Nanobody design against a ribonuclease P protein

The site on the ribonuclease P protein component from Prevotellaceae posed a mixed chemical problem. Lysines and arginines lay among aromatic and aliphatic side chains on its strands, loops and helices, so a binder had to cover nonpolar surface while leaving nearby positive charges paired or solvated.

Target sequence: MERTVHRLTFPKRERMVSQRQIDELFGGGHSSSLAAYPLRAVFLKKERQQGDSPVQLLISVPKKRFHHAVDRNRVKRQIREGWRSHQQVLREALPSDQQLLVALVWLSDQHLLTNEVENRVVSLIQRISEKL

Starting nanobody, 118 residues: EVQLVESGGGLVQPGGSLRLSCTASGMISSLNTMGWYRQAPGNQRELAATIDSDGYTVYADSVKGRFTISRDKNTVYLQMNSLKPEDTAVYYCHLHEDKGLGGGEDYWGQGTQVTVSS

Numbering runs sequentially along each chain, without an antibody scheme. All structures, and all gains, losses and neutral effects, were computed rather than measured. Each mutant was made from the best nanobody so far, the working design, and compared with it.

G103D was flagged for a predicted loss of affinity. This CDR3 glycine had lain lightly against target P62, K64, R65, V105 and L107, and with aspartate there was no reliable pose. Despite the positive charges nearby, there may have been too little room for a side chain.

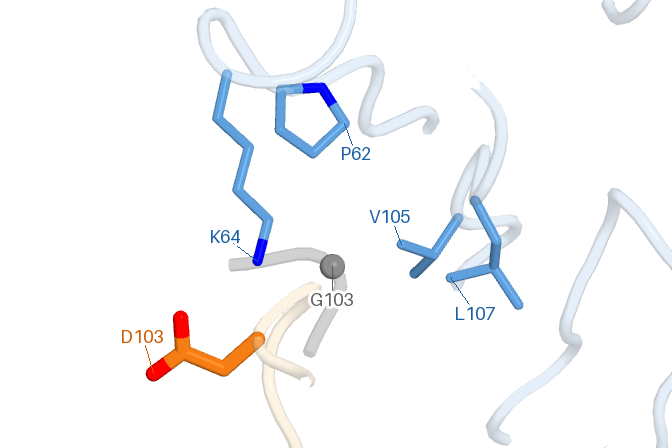
G103D beside target P62, K64, V105 and L107, with the old residue gray, the new orange and the target's blue. Dashes in these pictures mark polar contacts in a single prediction; the discussion ignores those that don't recur across predictions.

The G104S mutant was predicted to bind worse. The glycine backbone had hydrogen-bonded to target K64, whereas the mutant could not be placed with confidence. Glycine allows backbone angles that serine disfavors, which the loop may have needed.

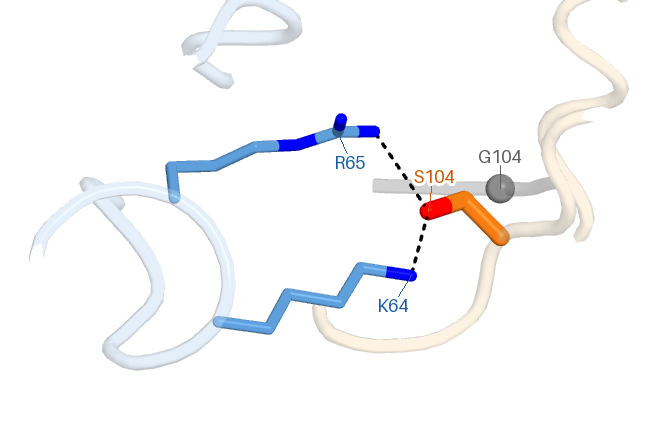
G104S with target K64 and R65.

For the double swap G102A and G103A, modelled binding was weaker than the working design's. Both glycines had skimmed target P62 and K64, and the mutant's pose was uncertain. Crowding or restricted bending was plausible, though neither swap could be blamed alone.

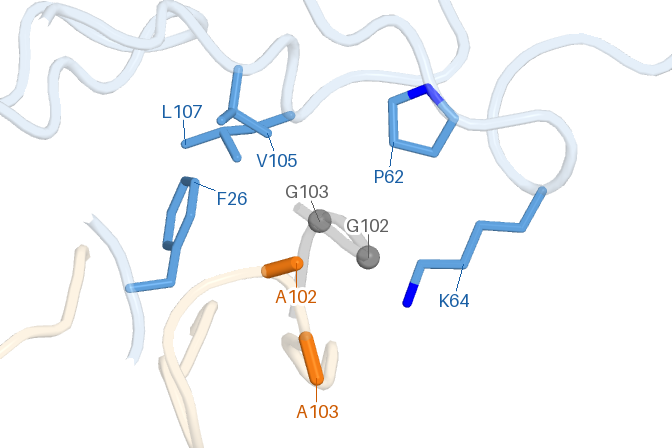
G102A and G103A laid onto the earlier pose, with target F26, P62, K64, V105 and L107.

L101F drew a flag for a computed drop in affinity. The CDR3 leucine had rested against target F26 and L58 while its backbone hydrogen-bonded to S60. Phenylalanine yielded no dependable pose, suggesting that its rigid ring was too bulky for this hydrophobic patch.

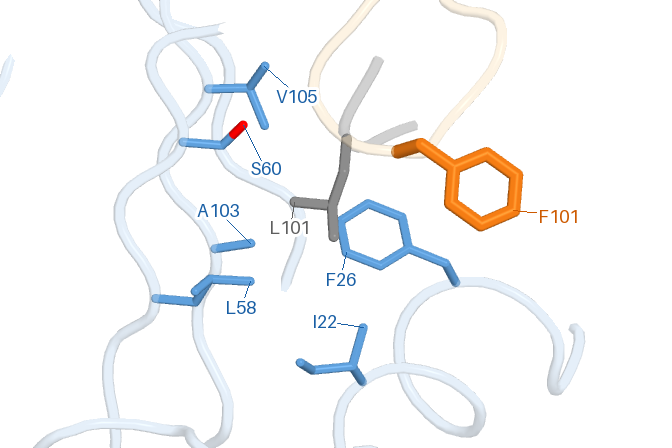
L101F laid onto the earlier pose, with target I22, F26, L58 and S60.

The L31P mutant was expected to bind about as well. In CDR1, leucine had packed against target S33, while proline only grazed S33 and R40. That packing apparently contributed little, and leucine stayed.

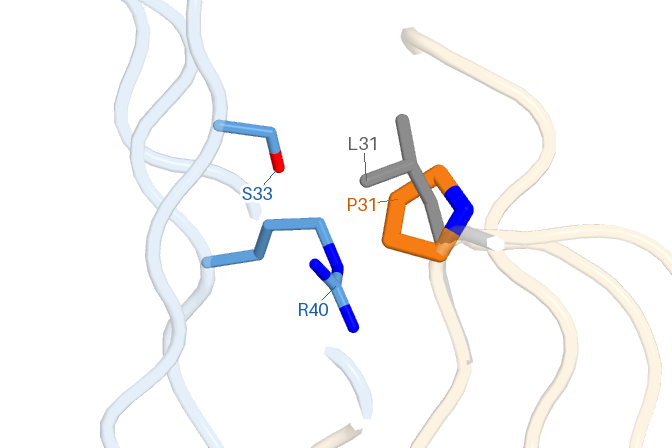
L31P with target S33 and R40.

With L101I, predicted binding roughly matched the working design's. Isoleucine preserved the contacts with target F26 and L58 and the backbone bond to S60. An aliphatic group of equal size seemed to serve equally, and the swap was not adopted.

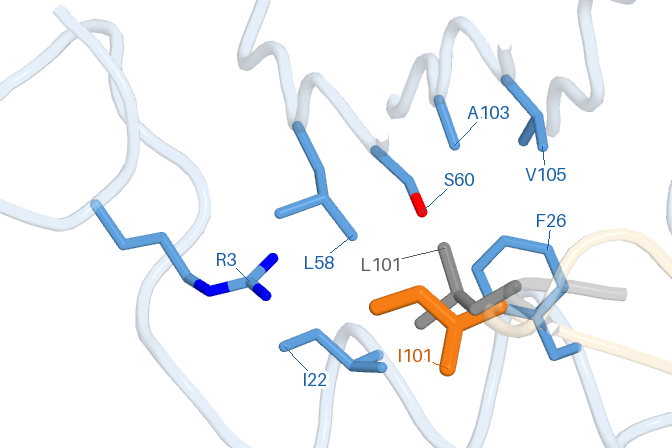
L101I among target I22, F26, L58, S60 and V105.

D98N registered as neutral for computed affinity. The CDR3 aspartate had formed a salt bridge with target R40, and asparagine kept only the packing against it. The charge pair may have earned little beyond its cost in shedding water. The starting sequence remained the working design.

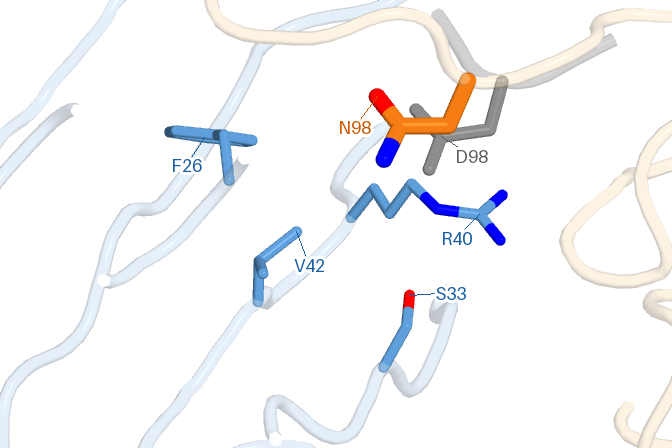
D98N with target F26, S33, R40 and V42.

The mutant combining H96V and G102R was predicted to bind far better, and it became the working design. In CDR3, histidine had hydrogen-bonded to target R65 and packed against L107. Valine gave up the bond but met both Y37 and L107 of the target. Arginine, like the glycine before it, only brushed target P62 and K64. A compact nonpolar side chain fitting against a ring and a leucine offered the readier explanation, but the two swaps were never tested apart.

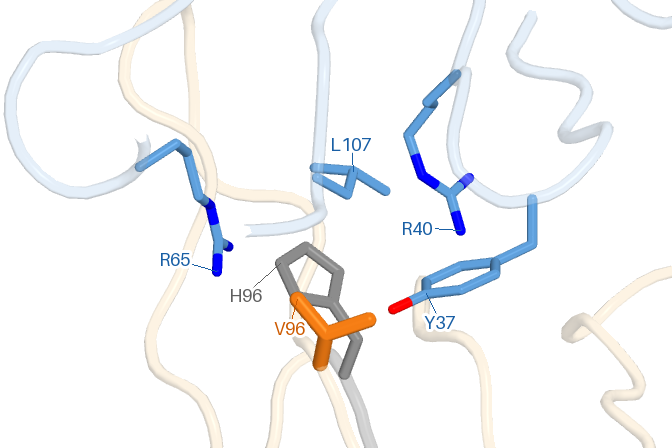
H96V with target Y37, R40, R65 and L107.

For V58N, modelled binding fell below the working design's. Either residue at this CDR2 position made only glancing contact with target Y37 and R120, while elsewhere binder D98 lost a hydrogen bond to target S33. The local contacts did not explain the loss, although an amide might suit the neighborhood of a tyrosine ring less well than valine.

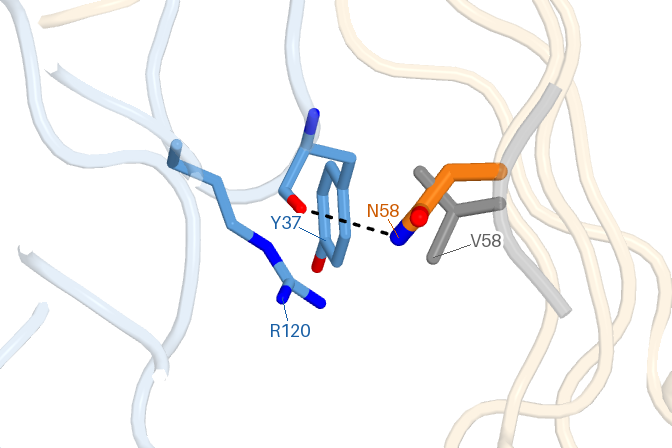
V58N with target Y37 and R120.

L101P was marked as making little difference to predicted affinity. Leucine had packed against target F26, L58 and S60. Proline retained the F26 contact and the backbone bond to S60, and binder R102 gained packing against target P62, perhaps in compensation. Leucine was kept.

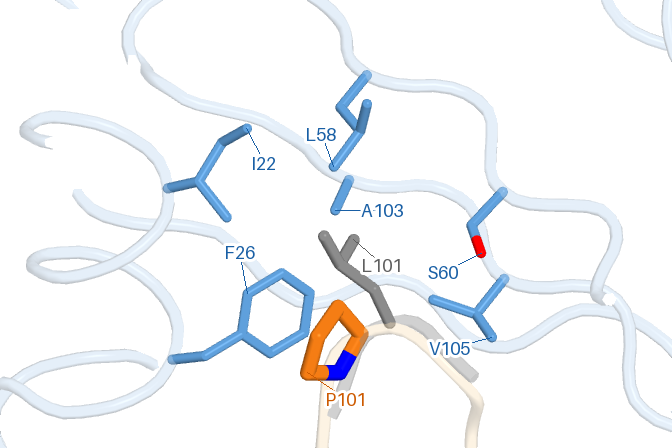
L101P among target I22, F26, L58, S60 and V105.

The L31K mutant was computed to bind better and was carried forward. By this stage leucine scarcely reached target S33 and R40, whereas lysine hydrogen-bonded to the S33 backbone. Its long, flexible side chain probably helped by bringing a donor to a backbone carbonyl, even with an arginine nearby.

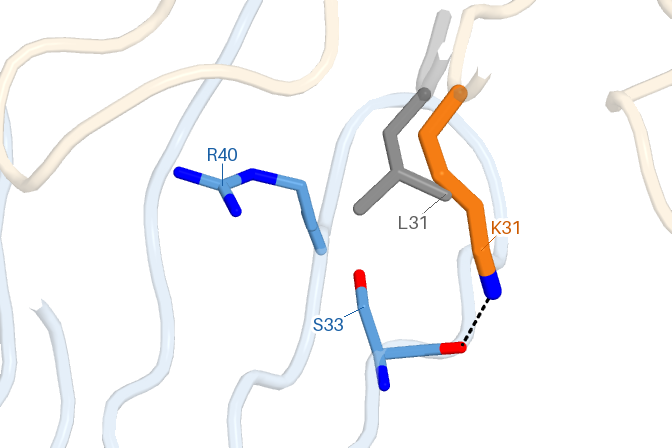
L31K with target S33 and R40.

With Y56V, predicted binding was far weaker than the working design's. The CDR2 tyrosine had lain across target A36, S123 and R127 and hydrogen-bonded to S123. Valine made only faint contact with target A35 and R127. It was presumably too short to span strand and helix, and it had no hydroxyl to offer.

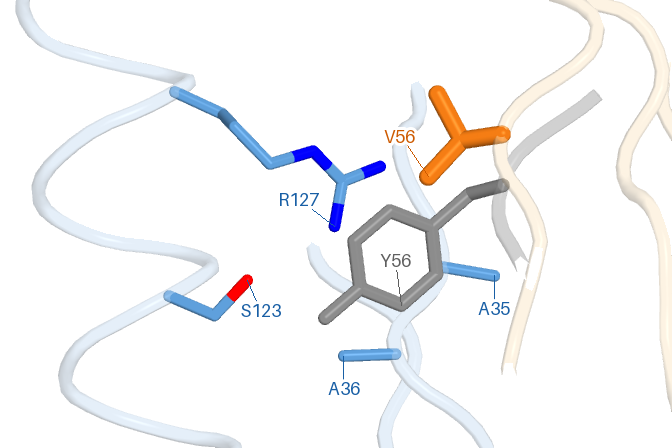
Y56V with target A35, A36, S123 and R127.

T50V was flagged as about even in modelled affinity and was set aside. Threonine and valine have similar shapes, and both packed against target Y37 from CDR2. Shape therefore seemed to matter more here than the hydroxyl.

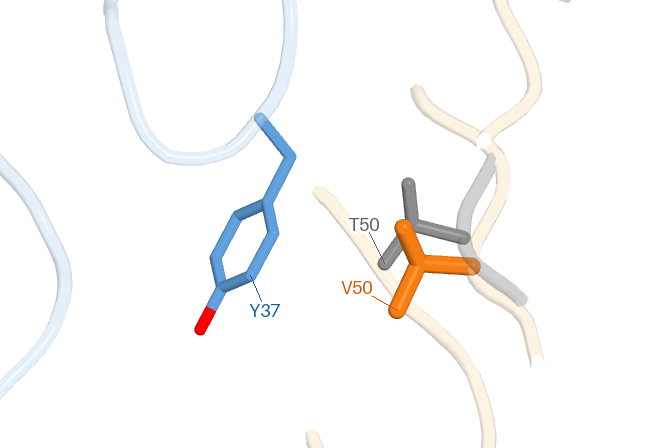
T50V with target Y37.

The D52S mutant was predicted to bind better and became the working design. Aspartate had packed against target A35, which serine hardly touched, but its CDR2 neighbors gained contacts. Binder D54 formed a hydrogen bond to the target A35 backbone and a salt bridge with R127, and binder Y56 added packing against target A35. Binder K31 meanwhile lost its bond to target S33. A smaller, neutral residue may have let the loop settle with a better-placed aspartate facing the arginine.

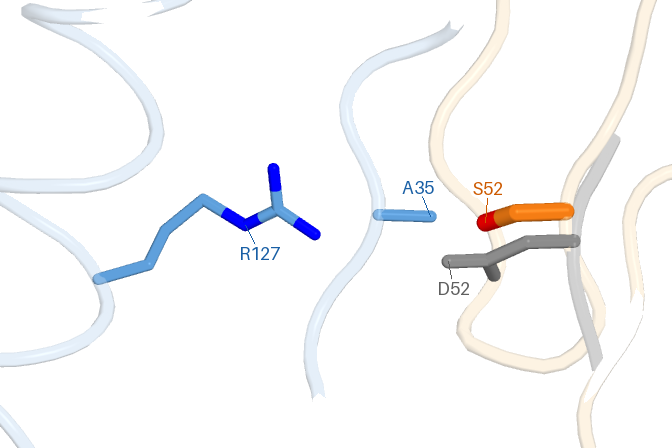
D52S with target A35 and R127.

For E97D together with R102V, computed binding was about level with the working design's, and neither was kept. Neither acid at binder position 97 held a steady target contact. Arginine had by now packed against target P62 and made a backbone bond to K64, while valine only grazed them. Binder G104 gained a backbone bond to target R65, and binder D98 lost one to target R40, so the changes may have offset each other.

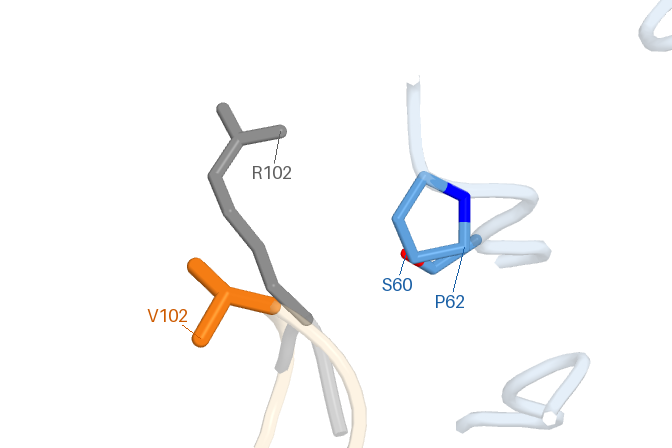
R102V with target S60 and P62.

D98G came through with no clear change in predicted affinity and was not adopted. Glycine kept the backbone bond to target R40 but gave up the salt bridge and packing there, along with a hydrogen bond to target S33. Binder G100 also lost its backbone bond to target R40. These losses did not explain the neutral result, though it agreed with D98N in suggesting that the charge was dispensable.

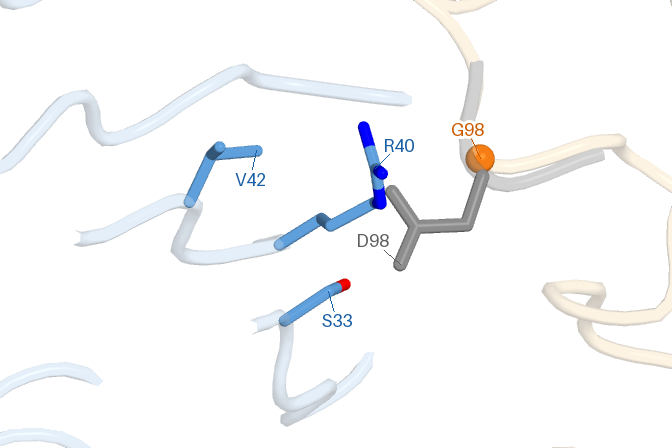
D98G with target S33, R40 and V42.

The best design overall carried L31K, D52S, H96V and G102R. It was predicted to bind far better than the start, with a confidently modelled interface.

Final sequence: EVQLVESGGGLVQPGGSLRLSCTASGMISSKNTMGWYRQAPGNQRELAATISSDGYTVYADSVKGRFTISRDKNTVYLQMNSLKPEDTAVYYCHLVEDKGLRGGEDYWGQGTQVTVSS

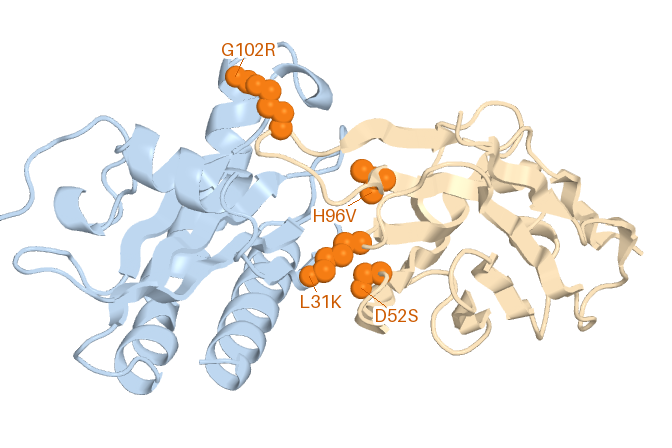
The whole final complex, with the target pale blue, the binder pale orange and side chains that differ from the start as orange spheres.

Taken together, the predictions favored close packing around target Y37, supplied by binder T33, L47, T50, V58 and V96, with a hydrogen bond from the binder's own Y37. Compact, branched side chains suited this region: threonine or valine at 50, valine over asparagine at 58, and probably valine at 96, whose gain came jointly with G102R. In CDR2 they favored the reach of tyrosine at 56, where valine was very costly, and a small neutral residue at 52, with D54 pairing with target R127. Lysine was preferred at binder position 31, although its hydrogen bond did not persist.

In CDR3, the predictions favored a moderate aliphatic residue at 101 against target F26, accepting leucine, isoleucine or proline but disfavoring phenylalanine. They also favored keeping glycine at 103 and 104, whose backbones bonded to target K64, since every mutant that added a side chain there fared worse. Binder D106 paired with target R65 but went untested, and the salt bridge from D98 appeared optional. For all the site's positive charge, the predictions gave more support to good fit and an uncrowded loop than to extra acidic residues.